Minibinder design against a Rhodococcus SMI1/KNR4 family protein

The binder covered a surface made largely of loops on an SMI1/KNR4 family protein from Rhodococcus. It included a patch of tryptophans and arginines, a turn bearing a proline and a histidine, and a cluster of acidic side chains.

Target sequence: MSTSVRSFQPDPDDIPLITSLDQLADLATDPMLYLRYSKGPAADAEDGPSRDREANVTLPGLVATTLAPEPWWRRPVKDWVARRVCTCTGFGEEDGRFVWILTGRMVGRGPGHELLLVDVRPHARLSKGVLDEAKRWYEEHFDVDGDSHRSD

Starting binder, 72 residues: MRPLTDEEIEELAESFLSNELSIDVMAKTGSLKPFKRYMRNLRPYFDDAEEYEKVSAEFERRLERKIKERRR

The predicted pose of the binder on its target:
């Protein structure tokens, strides 16, 4: 039974914890690292390829986004990673979901131009504290939605 | 942060317009939701809403032309 061989593989959810936005920003120099918000690597491996529900299509890979800034980004790296975390979660949090860092092979893009990865490997996960810090940082340094701003 | 240059805007538009899956989905469904999602993610690169709206309108015009050509 091939499934018994897989019982010796490391737990994909047992990965290092990122605890500050500065720590995340330090990792953002590595263009091979990506972010994903889900129930975790184990659940994603079981569920298989991502689905784009707006377009009603199954995608040929797992949806992720770059951690490293694009070449045209001109603001500090910390601003970039804060934005990535907030948009990755959709400015919301759901029980049992977390943001995690992964590597993988890019095989294309989804309808919203999201990256699609195969052969993914978990690298780290973000603490709730990082998500909270990213949200505060985003609100302080971006004025994209006035209603999401805390009062001055 | 300074606004994106015309060349950077052109490169972003060309990148998205070369996404054949996205174009096919939008042409088949008649919905621009994939494009709207992409543009929302671009918002932070613009210092003010007027610039963002002008760029978004230009991207949309190019996109609609491409979708129309795909349907022929």
């Amino acid at each position: 039974m091939s499934t018994s061989v897989r019982s010796f593989q490391p737990d994909p959810d047992d990965i290092p914890l990122i605890t500050s936005l500065d720590q995340l920003a330090d990792l953002a120099t590595d263009p091979m690292l990506y972010l994903r918000y889900s129930k975790g690597p184990a659940a994603d491996a079981e569920d298989g390829p991502s689905r784009d529900r707006e377009a009603n299509v199954t995608l040929p890979g797992l949806v992720a986004t770059t951690l490293a800034p694009e070449p045209w980004w001109r603001r500090p790296v910390k601003d970039w990673v804060a934005r990535r975390v907030c948009t990755c979660t959709g400015f919301g949090e759901e029980d049992g979901r977390f943001v995690w860092i992964l590597t993988g092979r890019m095989v294309g893009r989804g309808p919203g131009h999201e990256l699609l990865l195969v052969d993914v490997r978990p690298h780290a996960r973000l603490s709730k504290g990082v998500l909270d810090e990213a949200k505060r940082w985003y609100e302080e340094h971006f004025d994209v939605d006035g209603d999401s701003h805390r009062s001055d | 942060m300074r606004p994106l240059t015309d060349e950077e805007i052109e490169e972003l538009a060309e990148s998205f317009l070369s996404n054949e899956l996205s174009i096919d989905v939008m042409a088949k469904t008649g919905s621009l939701k994939p494009f709207k999602r992409y543009m929302r993610n671009l918002r932070p690169y613009f210092d003010d809403a007027e610039e963002y709206e002008k760029v978004s309108a230009e991207f949309e015009r190019r996109l609609e032309r491409k979708i129309k050509e795909r349907r022929r």

All structures and effects on binding described here came from computational prediction, not laboratory measurement.

At the start, the binder's N-terminal region lay against target Trp72, Arg74 and Arg75. Binder residues from Ser15 to Tyr38 gathered around the turn from target Gly110 to His113, with binder Arg37 reaching the acidic cluster. The loop after the binder's third helix met the tryptophan patch. Each variant was compared with the parent sequence, meaning the best design up to that point.

1. With Asn19Glu and Pro34Thr, the binder was predicted to bind far worse. Binder Asn19, in a loop, had hydrogen-bonded to target His113 and the backbone of Gly110, while Pro34, in the third helix, rested on target Pro111. The variant could not be placed with confidence. Both swaps altered residues facing the same turn, so neither could be blamed alone.

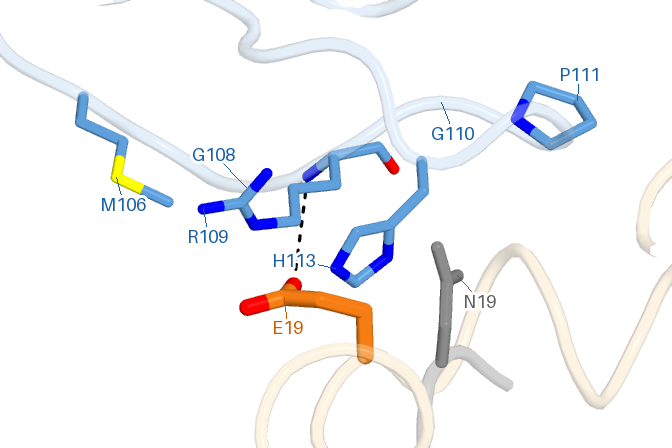
Asn19Glu near target Gly110, Pro111 and His113, with the old side chain gray, the new one orange and target residues blue. Only one of the repeated predictions is pictured each time, with dashes for its possible hydrogen bonds; the discussion ignores those that don't recur across predictions.

2. As I read the prediction, Glu8Lys with Arg43Glu was a loss for binding. Binder Glu8, in the first helix, had formed a salt bridge with target Arg74. Lysine lay against target Trp72 instead, and the binder shifted. Position 43 made no lasting contact in either form, so the broken charge pair was a plausible but unproven cause.

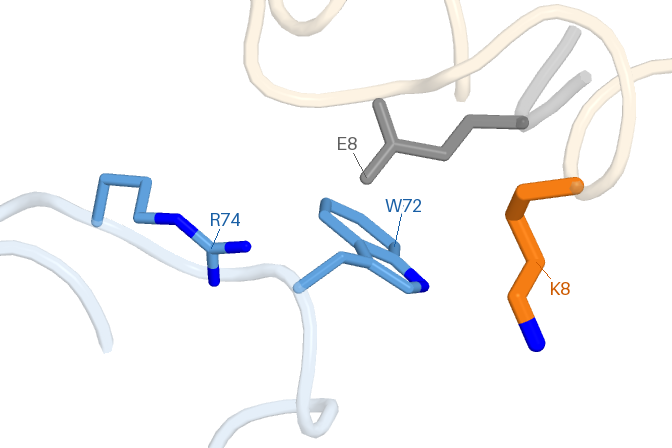
Glu8Lys beside target Trp72 and Arg74.

3. Modeling suggested that, upon Leu12Ile, the binder lost affinity. Leucine in its first helix had packed against target Trp72, whereas isoleucine kept no steady contact. Isoleucine branches closer to the backbone and apparently reached the ring less well in this parent.

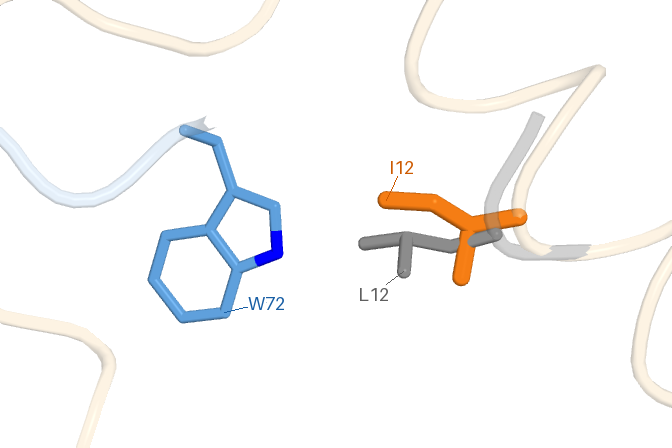
Leu12Ile beside target Trp72.

4. Asn19Phe was flagged as probably far looser than the parent sequence. No reliable bound arrangement emerged. Phenylalanine is bulkier than asparagine and cannot make its side-chain hydrogen bonds to target Gly110 and His113. Together with the glutamate result, this suggested that the site needed a compact group able to both donate and accept hydrogen bonds.

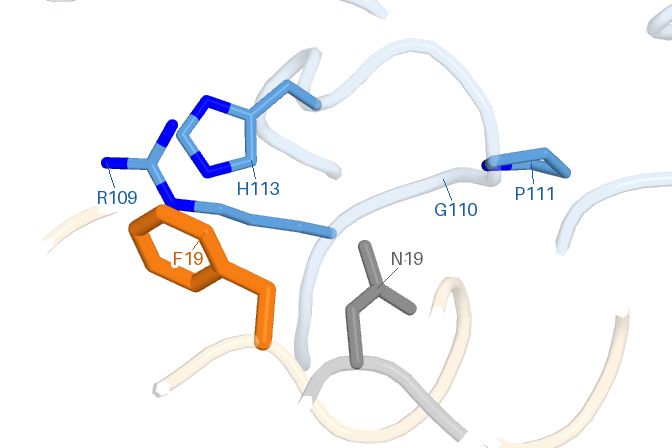
Asn19Phe near target Gly110, Pro111 and His113.

5. When Ser22Leu and Tyr38Phe were made, predicted binding became far worse. Binder Ser22, in the second helix, had touched target Pro111 and hydrogen-bonded to its backbone, and Tyr38, in the third, had packed against target His113. The variant's position was left uncertain. Crowding by leucine or loss of the tyrosine hydroxyl could have been responsible.

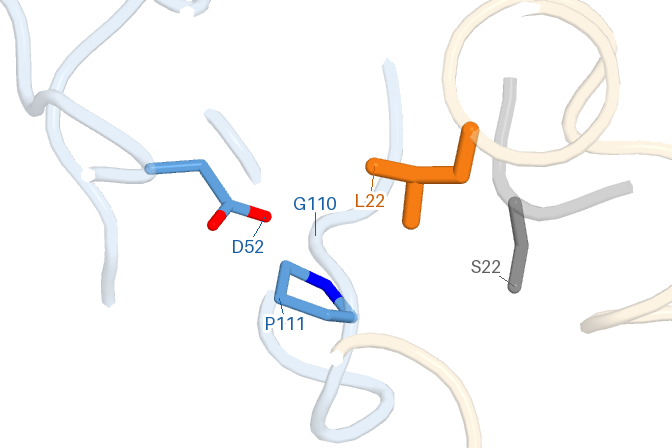
Ser22Leu near target Asp52, Gly110 and Pro111.

6. I read Arg37Lys as a large predicted loss for binding. Arginine in the binder's third helix had formed salt bridges with target Asp52, Glu54 and Glu114, but lysine held only Glu114. The charge was unchanged, which suggested that the cluster needed the broad guanidinium group and its ability to bond in several directions.

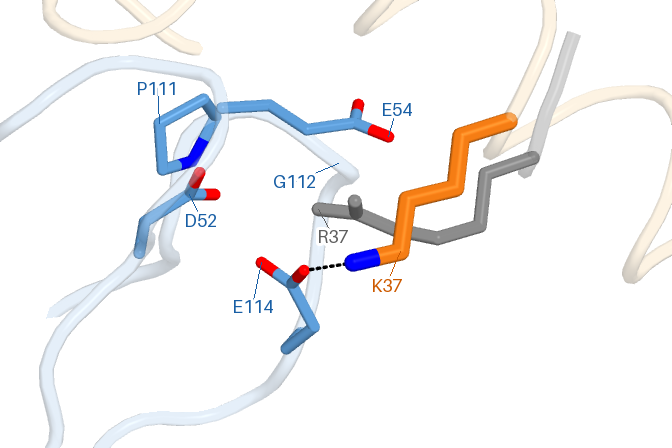
Arg37Lys among target Asp52, Glu54 and Glu114.

7. Modeling indicated that Pro3Ser with Leu12Phe lowered affinity. Binder position 3 grazed target Arg74 before and after, and phenylalanine packed against target Trp72 as leucine had. The contacts did not explain the loss, though placing an aromatic ring beside the tryptophan brought no evident benefit.

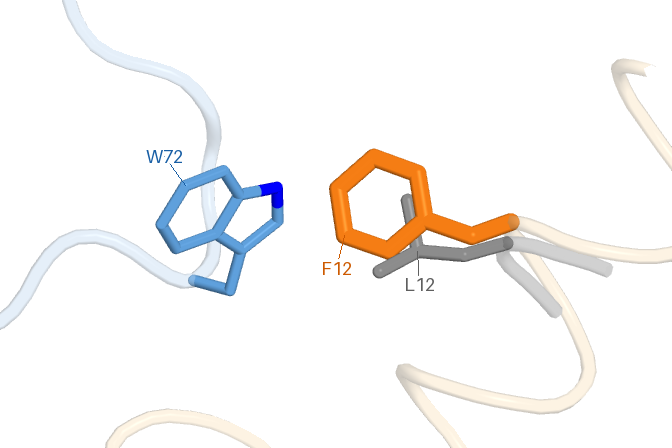
Leu12Phe beside target Trp72.

8. The pair Arg2Ile and Ser15Gln came out as probably far looser than its parent. Binder Arg2 had lain against target Arg74 despite their like charges, and isoleucine lost that contact. Ser15, in the first helix, had hydrogen-bonded to target His113, whereas glutamine only brushed Glu70, Trp72 and His113. The longer side chain may have overshot its partner, but either swap could have contributed.

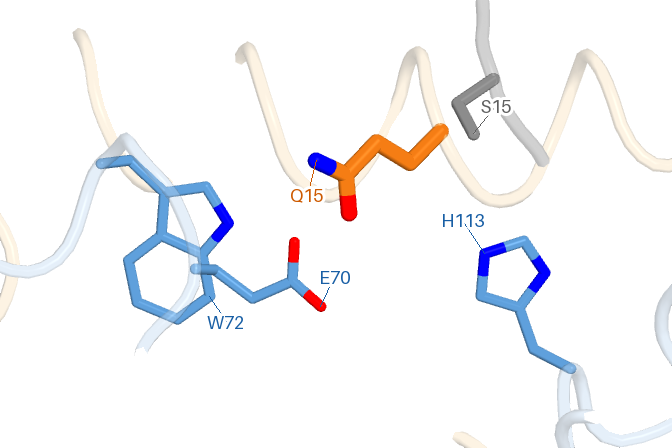
Ser15Gln near target Glu70, Trp72 and His113.

9. With Lys33Met, the binder was expected to bind worse. This position in its third helix made only glancing contact with target Glu54 in both forms. Methionine removed a positive charge near the acidic cluster, so a longer-range attraction may have been lost.

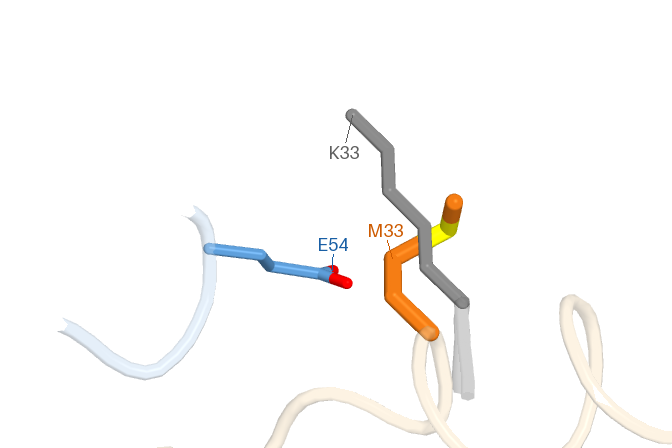
Lys33Met beside target Glu54.

10. Judging by the prediction, Met1Glu with Arg40Glu was a loss for binding. Binder Met1 had packed along target Arg74 and Arg75, while glutamate scarcely reached Arg74 and formed no salt bridge. Position 40 had no persistent contact either way. Lost packing might have mattered, as might the added negative charge.

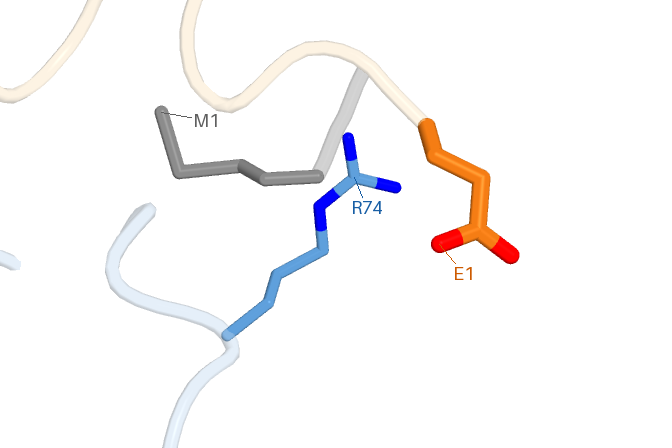
Met1Glu beside target Arg74, with the old binder laid onto the new pose.

11. Modeling suggested that, upon Pro44Ala and Tyr45Phe, the binder gained affinity. In the loop after its third helix, Pro44 had rested on target Arg83, and alanine now made a backbone hydrogen bond to it. Phenylalanine kept tyrosine's packing against target Trp72, Trp73 and Trp80 and added Arg83 and Arg84. Without the hydroxyl, the ring may have settled better into this pocket, although the swaps were not separated. Both entered the parent sequence.

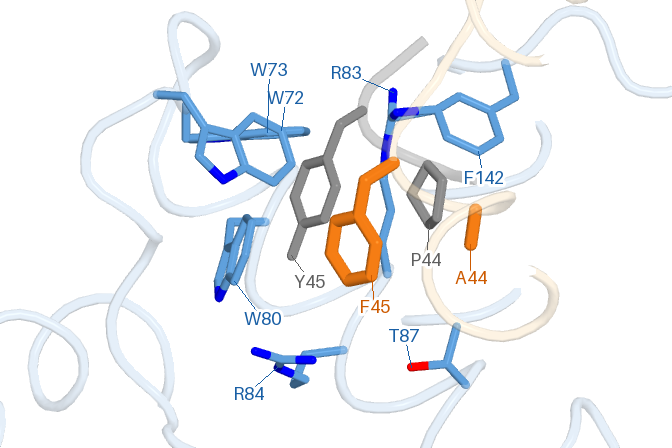
Tyr45Phe and Pro44Ala near target Trp72, Trp73, Trp80, Arg83 and Arg84, with the old binder laid onto the new pose.

12. Ser15Asp was marked as probably tighter than the parent sequence. Like serine, the binder's aspartate hydrogen-bonded to target His113. Its short carboxylate may have been a stronger acceptor, or better suited to the nearby positive charge of target Arg109, though no salt bridge appeared. The swap was carried forward.

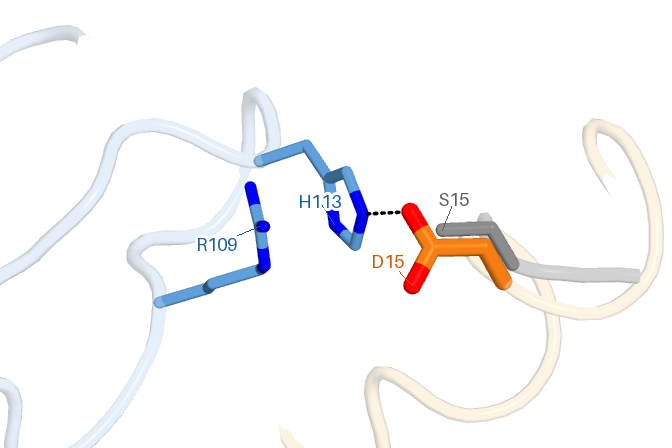
Ser15Asp near target Arg109 and His113.

13. Once Tyr38Phe and Phe45Tyr were made, predicted binding was far worse. Binder Phe38 still lay against target His113. Tyr45 kept the tryptophan contacts and hydrogen-bonded to target Arg84, but no longer packed against Arg83 or Arg84. Binder Met1 and Asp47 lost packing on target Arg74 and Phe142, respectively, while Glu8, Asp15 and Ala44 gained some. The result fitted a preference for phenylalanine at 45, but Tyr38Phe had now appeared in two large losses and remained equally suspect.

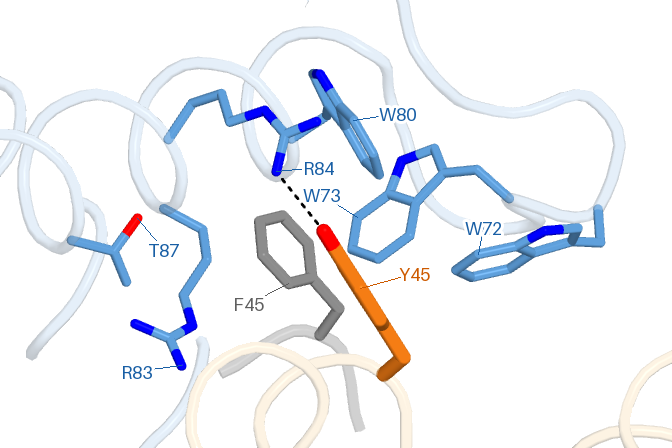
Phe45Tyr among target Trp72, Trp73, Trp80, Arg83 and Arg84.

14. To my eye, the prediction made Glu8Asp with Arg37Lys a large loss for binding. The shorter acid at binder position 8 lost the salt bridge to target Arg74, and Lys37 again held only target Glu114. Binder Lys33 picked up target Glu54, while Asp47 lost its packing on target Phe142. Arg37Lys had caused a large predicted loss alone, so it was probably the main cause here.

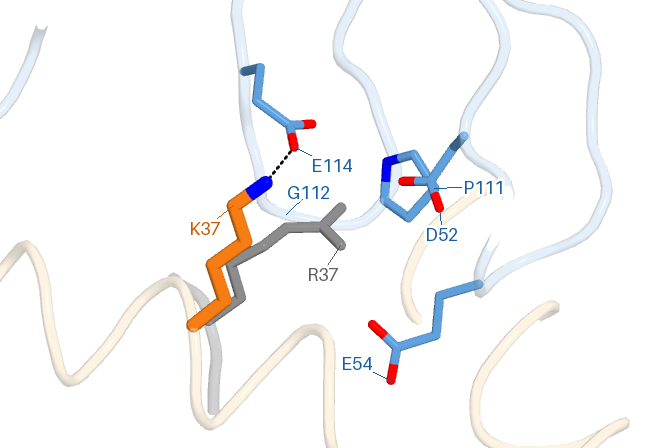
Arg37Lys facing target Asp52, Glu54 and Glu114.

15. In the model, Leu4Met with Asp47Tyr reduced affinity. Binder position 4 packed against target Trp72 in both forms. The loop residue Asp47 had formed salt bridges with target Arg75 and Arg83 and touched Phe142, whereas tyrosine merely lay against Arg75. Nearby, binder Ala44 traded its hydrogen bond to Arg83 for packing, and Phe45 lost target Arg84. The acid had probably helped seat the whole loop, though it was never swapped alone.

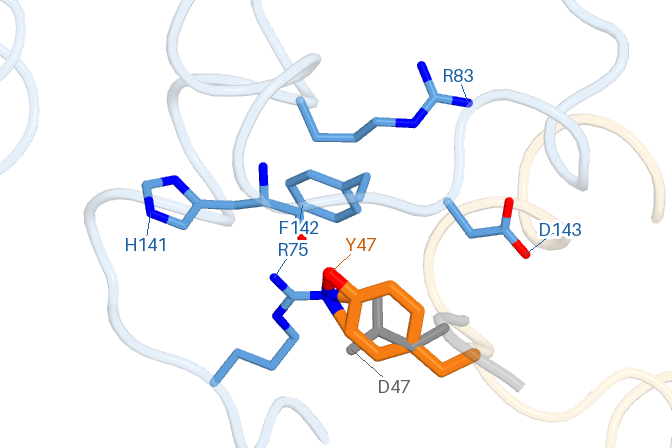
Asp47Tyr near target Arg75, Arg83 and Phe142.

16. Leu12Ile with Phe59Val registered as probably tighter than the parent sequence. In this parent, binder Leu12 hardly reached target Trp72, and isoleucine packed against it. Position 59, in the fourth helix, had no steady target contact in either form. Binder Leu4 moved from Trp72 to target Arg74, Arg2 gained a backbone hydrogen bond to Arg74, Glu8 lost its salt bridge, and Asp15 packed against target His113. Since Leu12Ile alone had been unfavorable earlier, its effect probably depended on context, whether the smaller residue at 59 or the swaps already adopted. Both were kept.

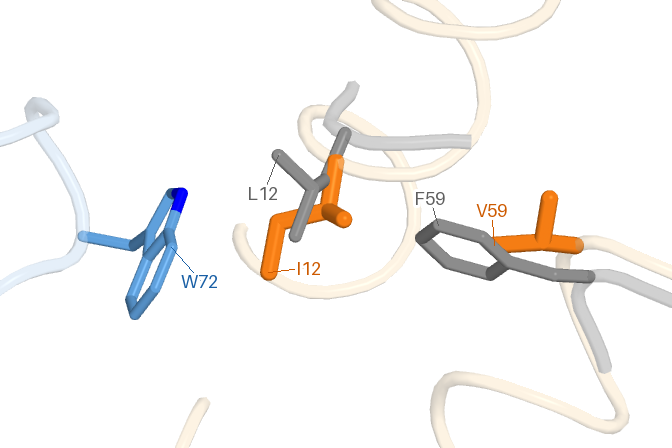
Leu12Ile and Phe59Val, with target Trp72.

17. With Ala44Pro and Glu64Lys, the binder was predicted to bind about equally well. Proline kept the backbone hydrogen bond to target Arg83 and added packing on Thr87, while position 64, in the fourth helix, made no steady contact. Binder Arg37 gained packing on target Glu54, and Arg2 came close to the like charge of target Arg74. The tolerance for proline hinted that Tyr45Phe had supplied more of the earlier gain. The parent sequence stayed unchanged.

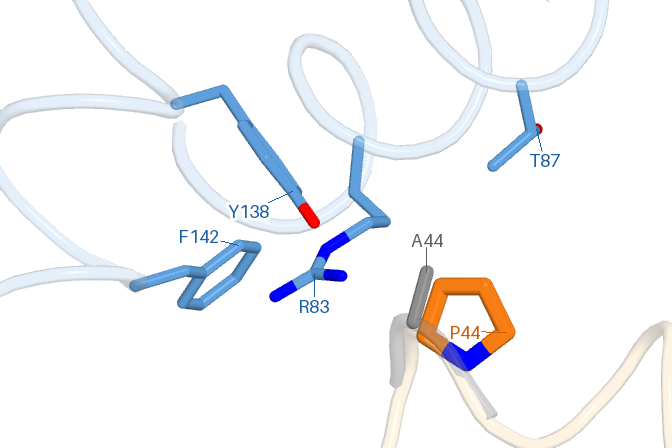
Ala44Pro near target Arg83 and Thr87.

18. As I saw it, Ser22Ala with Glu64Lys was a predicted non-event for binding. Alanine lost the hydrogen bond to the backbone of target Pro111 but still packed against that residue, and binder position 64 again had no lasting contact. Small size therefore seemed more important than the hydroxyl at 22, consistent with possible crowding by leucine. Neither swap was kept.

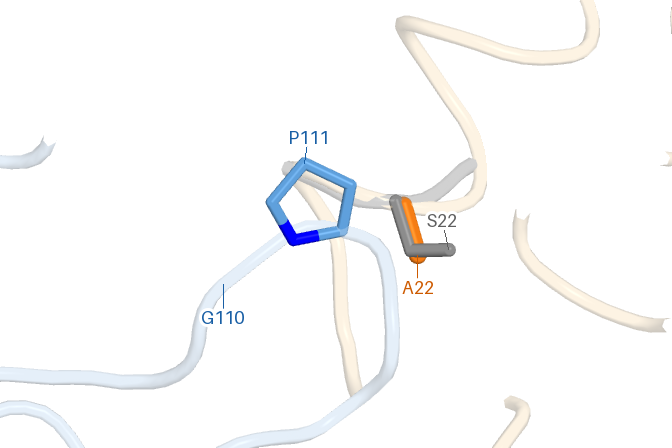
Ser22Ala beside target Gly110 and Pro111.

The best design was variant 16, which carried Leu12Ile, Ser15Asp, Pro44Ala, Tyr45Phe and Phe59Val. It was predicted to bind far better than the starting binder, with a confidently modeled interface.

Final sequence: MRPLTDEEIEEIAEDFLSNELSIDVMAKTGSLKPFKRYMRNLRAFFDDAEEYEKVSAEVERRLERKIKERRR

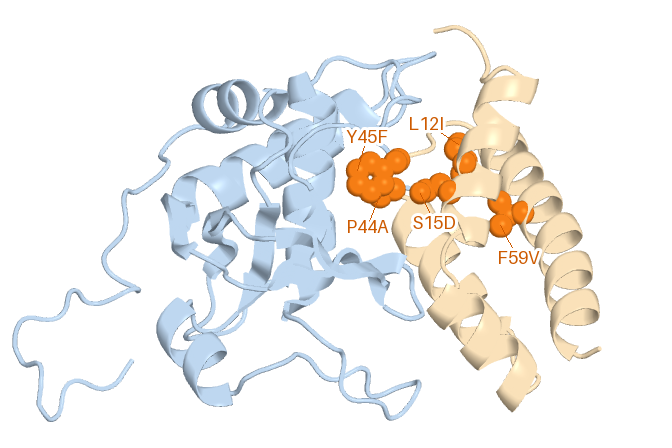
The final complex, with the target pale blue, the binder pale orange and side chains that differ from the start as orange spheres.

The predictions favored short polar side chains at the target's Gly110 to His113 turn, specifically asparagine at binder position 19 and aspartate at 15. A small residue suited 22, with Leu21 and Pro34 also covering target Pro111, and Phe16 and Tyr38 covering His113. The target's acidic cluster called for arginine at 37, supported by lysine at 33.

At the tryptophan and arginine patch, they favored phenylalanine at binder position 45, an acid at 47 to pair with target Arg75 and Arg83, and an aliphatic residue at 12 whose best shape depended on the surrounding sequence. Position 44 accepted alanine or proline, and the binder's N-terminus lay along target Arg74 and Arg75.

The clearest swaps to avoid were lysine at 37 and a bulky ring at 19, followed by methionine at 33. Long side chains at 15 or 22, loss of the Tyr38 hydroxyl and loss of the charge at 47 also looked risky, though each was seen only alongside another swap.